The binder covered a largely hydrophobic helical face of peptidyl-tRNA hydrolase, together with a neighbouring strand and nearby loops. It was a minibinder of 84 residues arranged in three helices. Structures and outcomes alike were computed rather than measured, each effect coming from a comparison of predicted interfaces.

Target sequence: LDSQHSQDVNPVFLQQLRELDIPEEAAKQALLHTRNVSAEEAAMYYFNKLENEEEGDDDLMFKMVFVVNMDLAMGVGKVSLVVWMCSVFMYMIHLEETAWTFDTRAKKVVVQGTNVAHLLELQALAMSLSLPTYLVQDAGLTQVEAGSRTVLAIMGEEEIVNNVTGSLKLL

Starting binder sequence: ESFDASKKLGEKYKELIEAALKNKESFRKYLKSLFYNIKDEYFKQNGGSPEFQKLVSLRIDKFIDEDLDEVFEYWKKALEEIKQ

Backbone model:
């Protein structure tokens, strides 16, 4: 029954942030993110976040990486279709806006994977880091046999996703 | 409105866009079956409550039946601007 409420903040710190002209709701969120340690830490979080919003805040950056099984030698058009469908589907899982804006929300990168074994190793590593993954099985999309594992999608915070796929060659 | 994002998608996936616009209803049927297949495999791999899986099915239906028409229009405009 009890969901975590963002209202459990130190009232003294909250007042100090209001005295710095930080809006109350933003002040509450900043205190929760910095674990109610101090008004100073919360204020630093808020002003850093505010400055970064004009340039695209890295803390809000969501990255999708699509690892293509190069062993299957799929045509470029088919790879593009699979990647596009995966990106649309991943937005549906995390739907925050209408579907027609889905392609602008997250950084999308397509990289080369060697074969199925490589994709499975990457998936296991991503899962060990609590990253959502999806290993695509072809249902007749491409030039390959149905059931073939064509693309591995990995999604999450950019720094963590880069730990899994950052060394792979772009497609 | 995010017209620029749809335009850049059209330039990047030109072959897909042209094929879809040539036969929208065939593309819609094909895409729906693919999204349901993707949904089933996603939840097999990651789990999810029956309620959440049903929600995703409704989102697929909405995208295919309603939002895809807007995608087609953005793609159409993107292709026309390339001709300039």
């Amino acid at each position: 029954l009890d969901s975590q409420h963002s209202q459990d903040v130190n009232p003294v710190f909250l007042q100090q942030l209001r005295e710095l002209d930080i809006p109350e709701e933003a002040a509450k969120q900043a205190l929760l993110h910095t674990r109610n340690v101090s008004a100073e830490e919360a204020a630093m979080y808020y002003f850093n976040k505010l400055e970064n919003e004009e340039e695209g805040d890295d803390d809000l950056m969501f990255k999708m990486v699509f690892v293509v099984n190069m062993d299957l030698a799929m045509g470029v058009g088919k790879v593009s279709l699979v990647v596009w469908m995966c990106s649309v589907f991943m937005y549906m899982i995390h739907l925050e806006e209408t579907a027609w804006t889905f392609d602008t929300r997250a950084k999308k990168v397509v990289v080369q994977g060697t074969n199925v074994a490589h994709l499975l190793e990457l998936q296991a590593l991503a899962m060990s880091l609590s990253l959502p993954t999806y290993l695509v099985q072809d249902a007749g999309l491409t030039q390959v046999e149905a059931g073939s594992r064509t693309v591995l999608a990995i999604m999450g915070e950019e720094e963590i996703v880069n730990n899994v796929t950052g060394s792979l060659k772009l497609l | 409105e995010s017209f620029d994002a749809s335009k850049k998608l059209g330039e990047k996936y030109k072959e897909l866009i042209e094929a879809a616009l040539k036969n929208k209803e065939s593309f819609r049927k094909y895409l729906k079956s693919l999204f349901y297949n993707i949904k089933d495999e996603y939840f097999k791999q990651n789990g999810g409550s029956p309620e959440f899986q049903k929600l995703v099915s409704l989102r697929i239906d909405k995208f295919i039946d309603e939002d895809l028409d807007e995608v087609f229009e953005y793609w159409k405009k993107a292709l026309e601007e390339i001709k300039q």

Each trial applied mutations to the working design, the best binder up to that point, and only improvements were carried forward. Mutated residues always belonged to the binder, and the residues they touched to the target.

Trial 1 combined N37Y and I38M in helix 2. Asn37 had grazed target Tyr134 and Ala139, while Ile38 lay against Met85, Phe89 and Tyr134. With both mutations, the complex was predicted to be more stable, and this became the working design. Tyr37 hydrogen-bonded to the Gln137 backbone and rested on Ala139 and Leu141. Met38 kept the old partners, adding Cys86 and a hydrogen bond from its own backbone to Tyr134. The pose shifted, and the longer side chains probably covered this surface more fully.

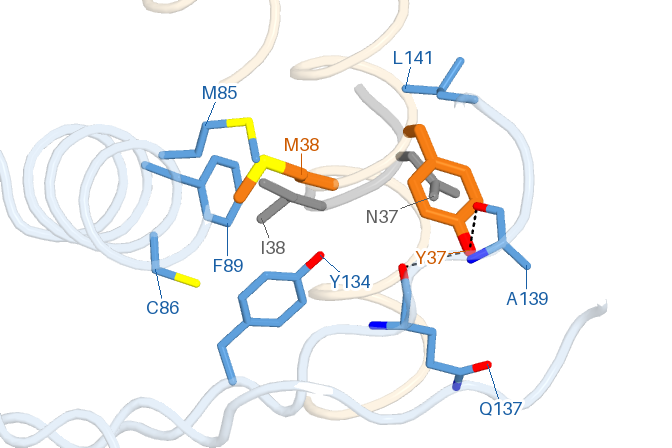
I38M and N37Y, with old side chains in gray, new ones in orange, and target residues including Met85, Tyr134 and Leu141 in blue. Dashes in these pictures mark polar contacts in a single prediction; the text counts only contacts that most of the models share.

Trial 2 introduced L9G, V56I and A78V. Leu9 had brushed target Gln143 and Val144, Val56 sat against Ile93, and Ala78 just reached Leu81. In this binder, the set was predicted to be neutral for binding. The pose moved, Ile56 kept Ile93, and Gly9 and Val78 made no lasting contact, suggesting that the mutated sites had given up little.

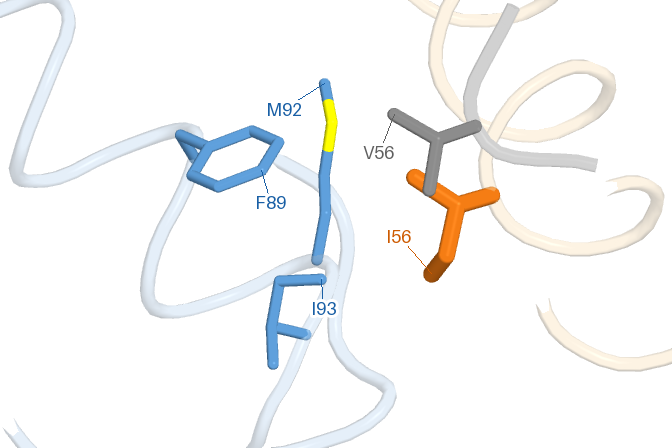
V56I beside target Phe89, Met92 and Ile93.

Trial 3 tested L9F, G10F and I82N. Leu9 lay at the edge of the interface, Gly10 had no steady partner, and Ile82 touched target Gly77. Against the target, these made for a worse predicted binder. Phe9 found no partner, Phe10 met Lys78, and Asn82 touched Gly75 and Gly77. Binder Gln45 lost its packing against target Leu135, but the contacts offered no clear explanation.

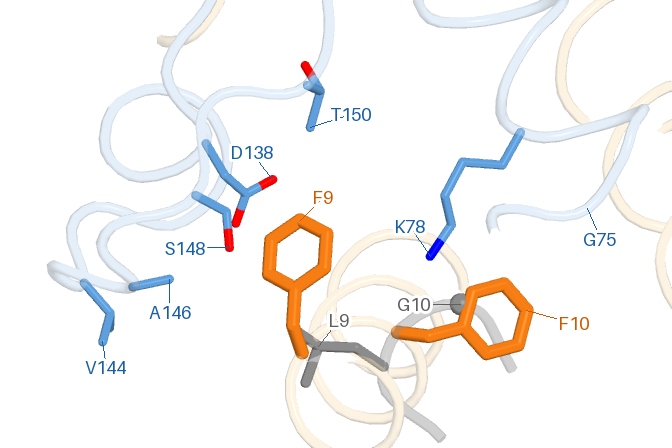
L9F and G10F with target residues including Gly75, Lys78 and Val144.

Trial 4 comprised L9E, L16F and Y74M. Besides the peripheral Leu9, it replaced Leu16, which touched target Thr142, and Tyr74, which touched Trp84. Predicted affinity was essentially unaltered. In a shifted pose, Glu9 met Val76 and Phe16 met Leu81, while Met74 left the interface. Gains and losses may have cancelled.

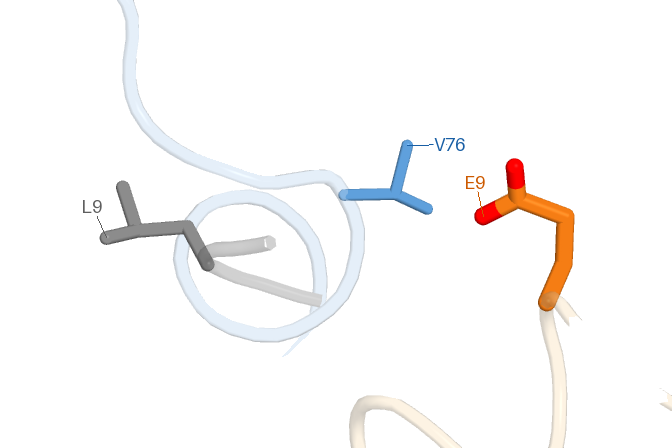
L9E near target Val76, with the old binder laid onto the new pose.

Trial 5 applied only L16F and Y74M, again replacing the residues on target Thr142 and Trp84. The complex carrying this pair was expected to be about as stable as before. Phe16 again met Leu81 and Met74 disengaged. Comparison with trial 4 suggested that L9E had contributed little.

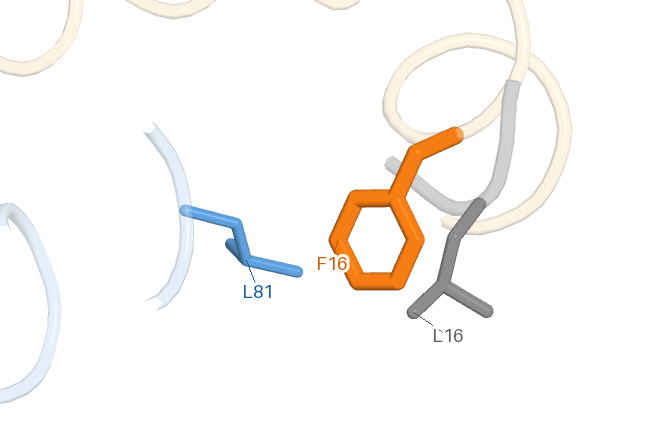
L16F near target Leu81, with the old binder laid onto the new pose.

Trial 6 paired S33P with F63Q. Ser33 had skimmed target Leu141, whereas Phe63 nestled among Trp84, Val88 and Met92. Introduced into the working design, the pair was a predicted setback for binding. Pro33 had no steady contact, and Gln63 retained only Met92. A polar amide probably suited this hydrophobic patch less than an aromatic ring did, although proline may also have strained helix 2.

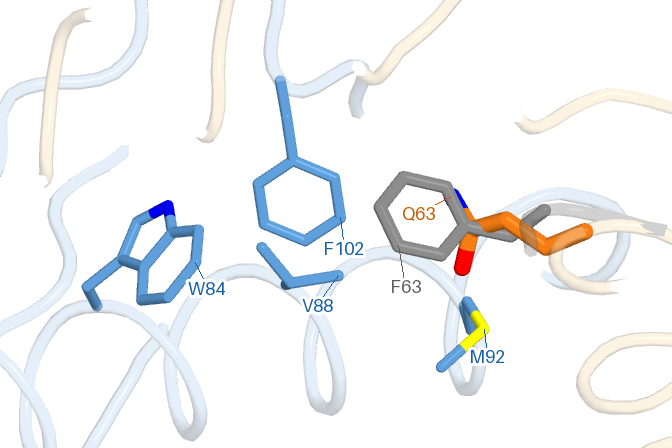
F63Q with target Trp84, Val88, Met92 and Phe102.

Trial 7 made F3M and Y42S. Phe3 had lightly touched target Ala73, and Tyr42 spanned Phe89, Ile93 and Tyr134. The mutations made for a poorer binder in the prediction. Met3 had no partner, Ser42 no longer reached Ile93, and binder Val56 lost that same target residue. Serine was probably too small to bridge the target's helix and strand as fully.

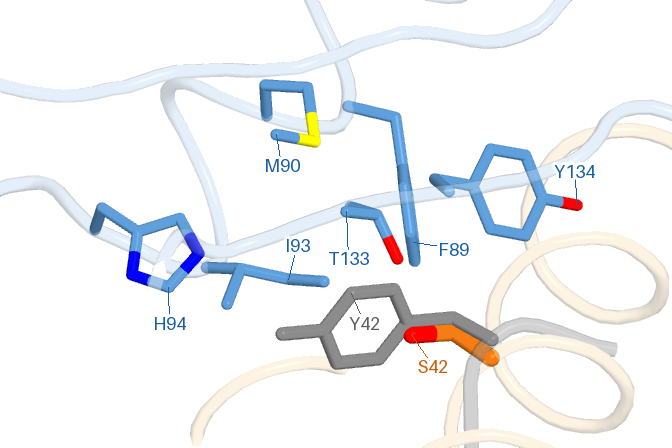
Y42S with target residues including Phe89, Ile93 and Tyr134.

Trial 8 combined Y13F, E41D and V56I. Tyr13 had touched target Lys78 and Thr142, Glu41 lay on Tyr134, and Val56 on Ile93. Predicted affinity was greatly improved, and all three entered the working design. In a new pose, Phe13 met Ser80 and Trp84, Asp41 hydrogen-bonded to Tyr134 and the Gln137 backbone, and Ile56 added Phe89. The shorter acid may have placed its carboxylate better against the strand, though no mutation was tested alone.

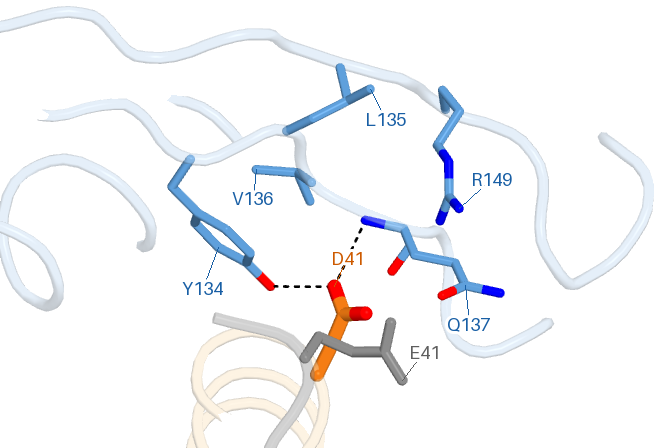
E41D with target residues including Tyr134, Gln137 and Arg149.

Trial 9 tested L16F and L34R. Leu16 now rested on target Leu81, and Leu34 on Met85 and Leu141. Given these mutations, the modelled complex was about as stable as before. Phe16 kept Leu81, and Arg34 kept only Met85. Arginine's aliphatic stem may have partly stood in for leucine.

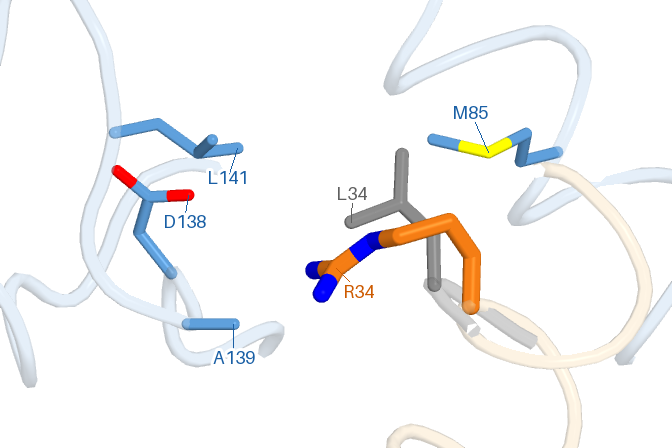
L34R with target Met85, Asp138, Ala139 and Leu141.

Trial 10 introduced K12E, L34R and L58E. Lys12 had touched target Val76, Leu34 lay on Met85 and Leu141, and Leu58 had no steady partner. For predicted binding, this was a neutral change. Glu12 hydrogen-bonded to the backbone of Val76 and Gly77, Arg34 again lost Leu141, and Glu58 stayed unengaged. The new bonds may have done little more than replace those to water.

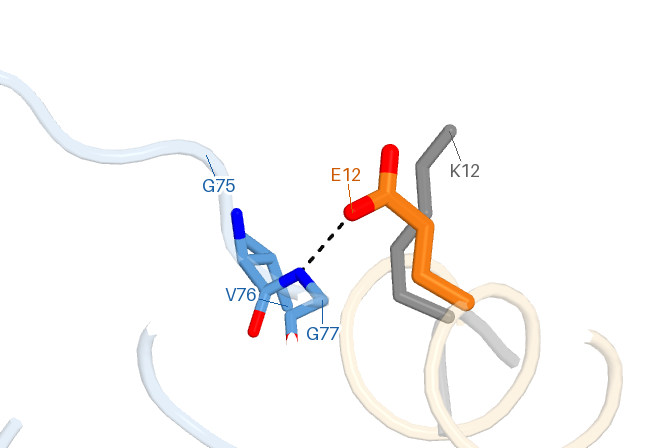
K12E beside target Gly75, Val76 and Gly77.

Trial 11 comprised L9T, M38S and Q45W. Leu9 had touched target Val76 and Ser80, and Met38 lay among Met85, Cys86, Phe89 and Tyr134. Gln45 packed along the strand and hydrogen-bonded to Gln123 and the Leu135 backbone. The result was predicted to be a worse binder against this target. The pose shifted, Ser38 kept only Tyr134, and Thr9 and Trp45 made glancing contacts. Lost hydrophobic packing at position 38 and lost hydrogen bonds at 45 were both plausible causes.

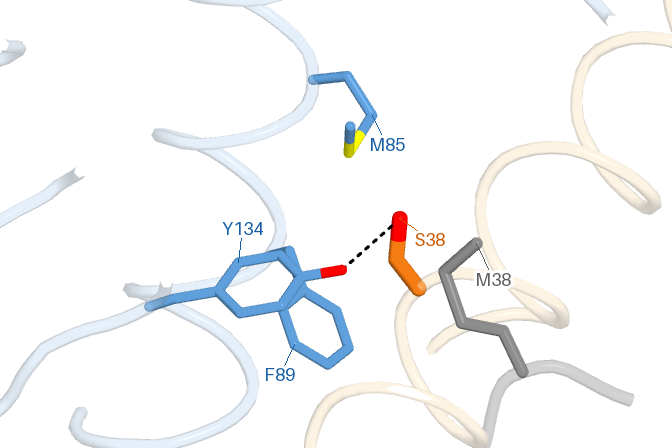
M38S with target Met85, Phe89 and Tyr134, the old binder laid onto the new pose.

Trial 12 paired D41P with Y42H. Asp41 had hydrogen-bonded to target Tyr134 and Gln137, and Tyr42 covered Phe89, Ile93 and Tyr134. Predicted affinity was severely compromised. The variant could not be placed reliably on the target, so its contacts were unknown. Proline may have distorted helix 2 just where two interface side chains were replaced.

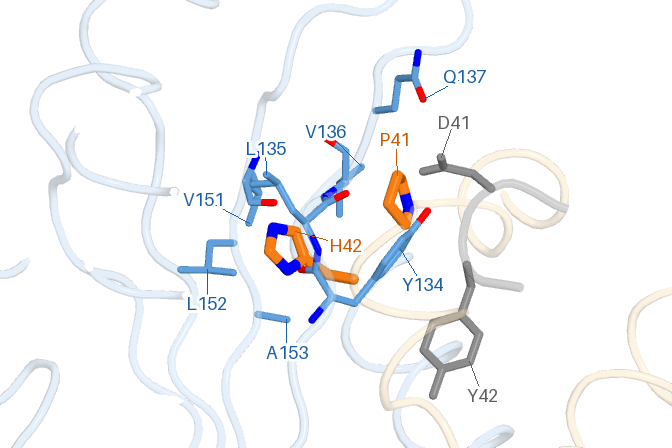
Y42H and D41P near target Tyr134, Leu135 and Gln137, with the variant laid onto the earlier design's pose.

Trial 13 made F35I, Q45Y and I60L. Phe35 had lain across target Met85, Val88 and Phe89, Gln45 bonded to Gln123 and Leu135, and Ile60 touched Met92. With these substitutions, the complex was predicted to be far less stable. In an altered pose, Leu60 kept Met92, but Ile35 held only Met85 and Tyr45 merely grazed Leu135. Losing the ring at position 35 and the amide at 45 probably weakened the hold on both helix and strand.

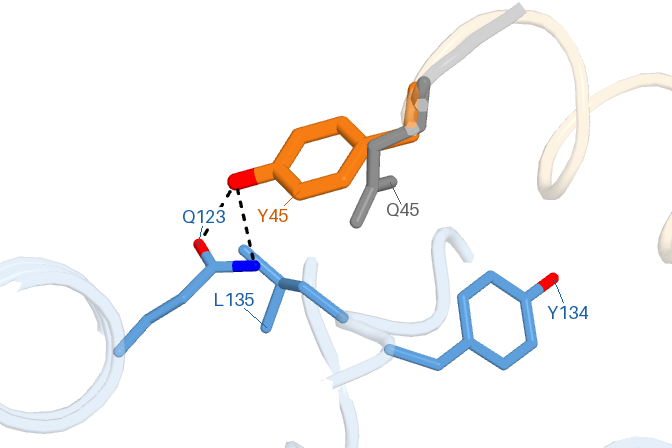
Q45Y with target Gln123, Tyr134 and Leu135.

Trial 14 placed L9K, G10D and K12E in helix 1. Leu9 had touched target Val76 and Ser80, Lys12 touched Val76, and Gly10 had no partner. Introduced together, they were a predicted improvement for binding and were carried forward. Lys9 and Glu12 made no steady contact, while Asp10 hydrogen-bonded to the Gly75 backbone. As the pose shifted, binder Ser6 bonded to the backbone of target Ala73, and binder Phe13 moved onto target Lys78 and Leu81. Polar anchoring to this loop may have outweighed the lost packing.

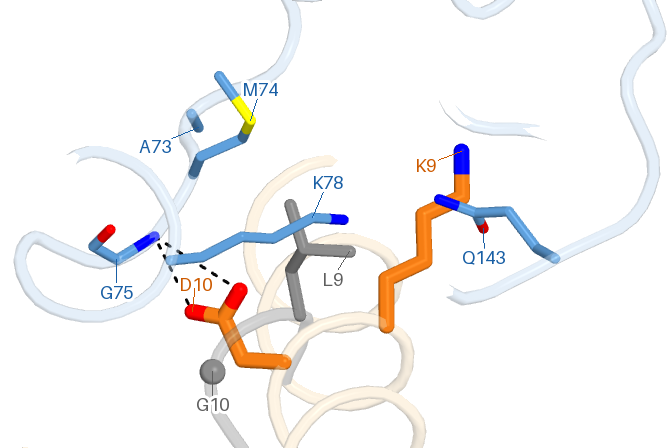
L9K and G10D near target Ala73, Gly75 and Lys78, with the old binder laid onto the new pose.

Trial 15 tested K9G, D67N and Y74K. Of the old residues, only Tyr74 steadily touched the target, at Trp84. The set made for a binder of essentially unchanged predicted strength. Gly9 brushed Thr142, Asn67 remained unengaged, and Lys74 still lay on Trp84, perhaps using its long methylene chain in place of the ring.

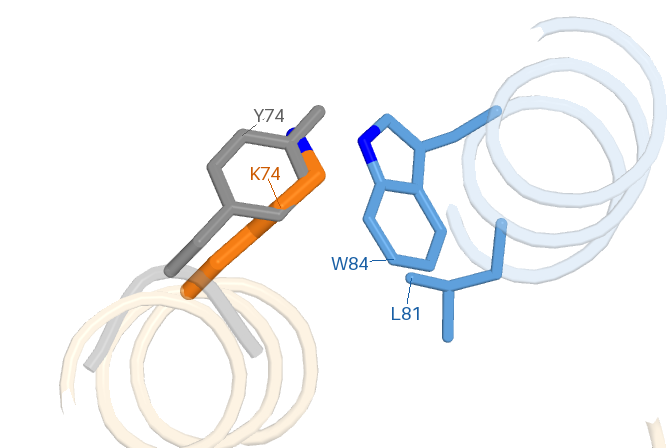
Y74K beside target Leu81 and Trp84.

Trial 16 combined K9G with V71S. Lys9 had no partner, and Val71 sat against target Trp84. Computed affinity was compromised. Gly9 skimmed Gln143 and Ser71 still touched Trp84, but the pose moved, and binder Ser6 and Asp10 lost their hydrogen bonds to the loop. Since K9G had been tolerated in trial 15, a polar group beside the tryptophan was the likelier cause, though it was not isolated.

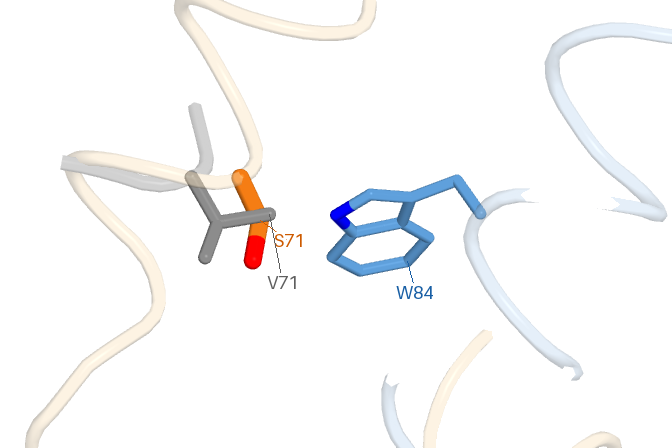
V71S near target Trp84, with the old binder laid onto the new pose.

Trial 17 introduced F35Y and N46S. Phe35 had rested on target Val88, Phe89 and Met92, and Asn46 hydrogen-bonded to the Thr133 backbone. In this binder, the pair was modelled as neutral for binding. Tyr35 preserved the ring's contacts and added a bond to the Met85 backbone, while Ser46 scarcely reached Thr133. One hydrogen bond may have offset the other.

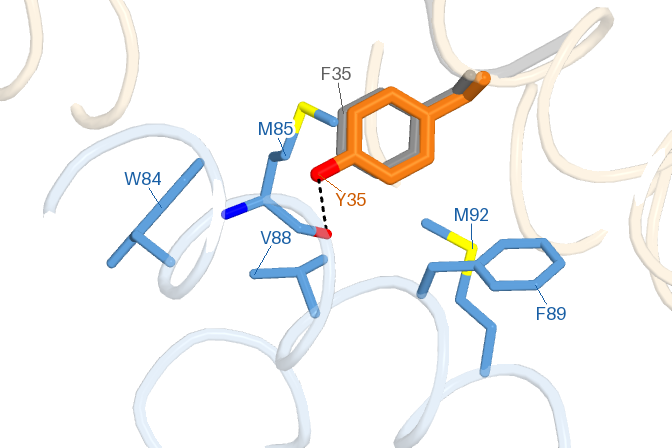
F35Y with target Trp84, Met85, Val88, Phe89 and Met92.

The best design was that of trial 14, which also carried the mutations of trials 1 and 8. It was predicted to bind far better than the starting design, with a confidently modelled interface.

Final binder sequence: ESFDASKKKDEEFKELIEAALKNKESFRKYLKSLFYYMKDDYFKQNGGSPEFQKLISLRIDKFIDEDLDEVFEYWKKALEEIKQ

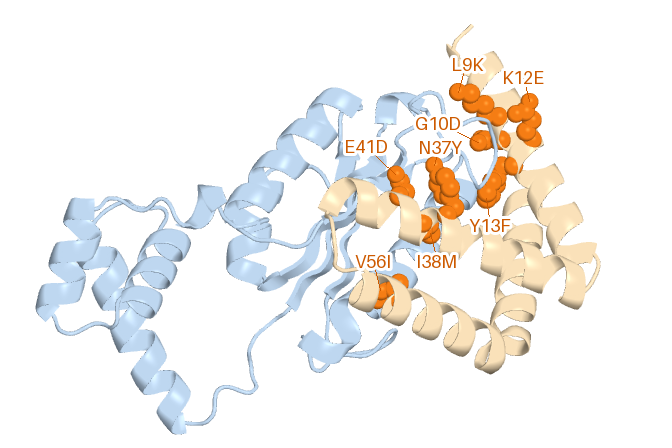
The final complex, with the target in pale blue, the binder in pale orange, and side chains that differ from the start as orange spheres.

Overall, the predictions favored large hydrophobic side chains along the target helix from Leu81 to Ile93. The binder supplied aromatic rings at positions 13, 35, 42, 63 and 75, methionine at 38, and aliphatic residues at 56, 60 and 71. Around this core, they favored well-placed polar groups: binder Tyr37, Asp41 and Gln45 along the target strand from Tyr134 to Gln137, with Asp41 also pairing with target Arg149, and binder Ser6 and Asp10 on the backbone of target Ala73 and Gly75. Binder positions 16, 34 and 74 tolerated the substitutions tried. Because mutations came in groups, individual assignments remained inferences, but the predictions argued against shrinking the side chains at 35, 38 or 42, making 63 or 71 polar, replacing Gln45 with a bulky aromatic, or putting proline in helix 2.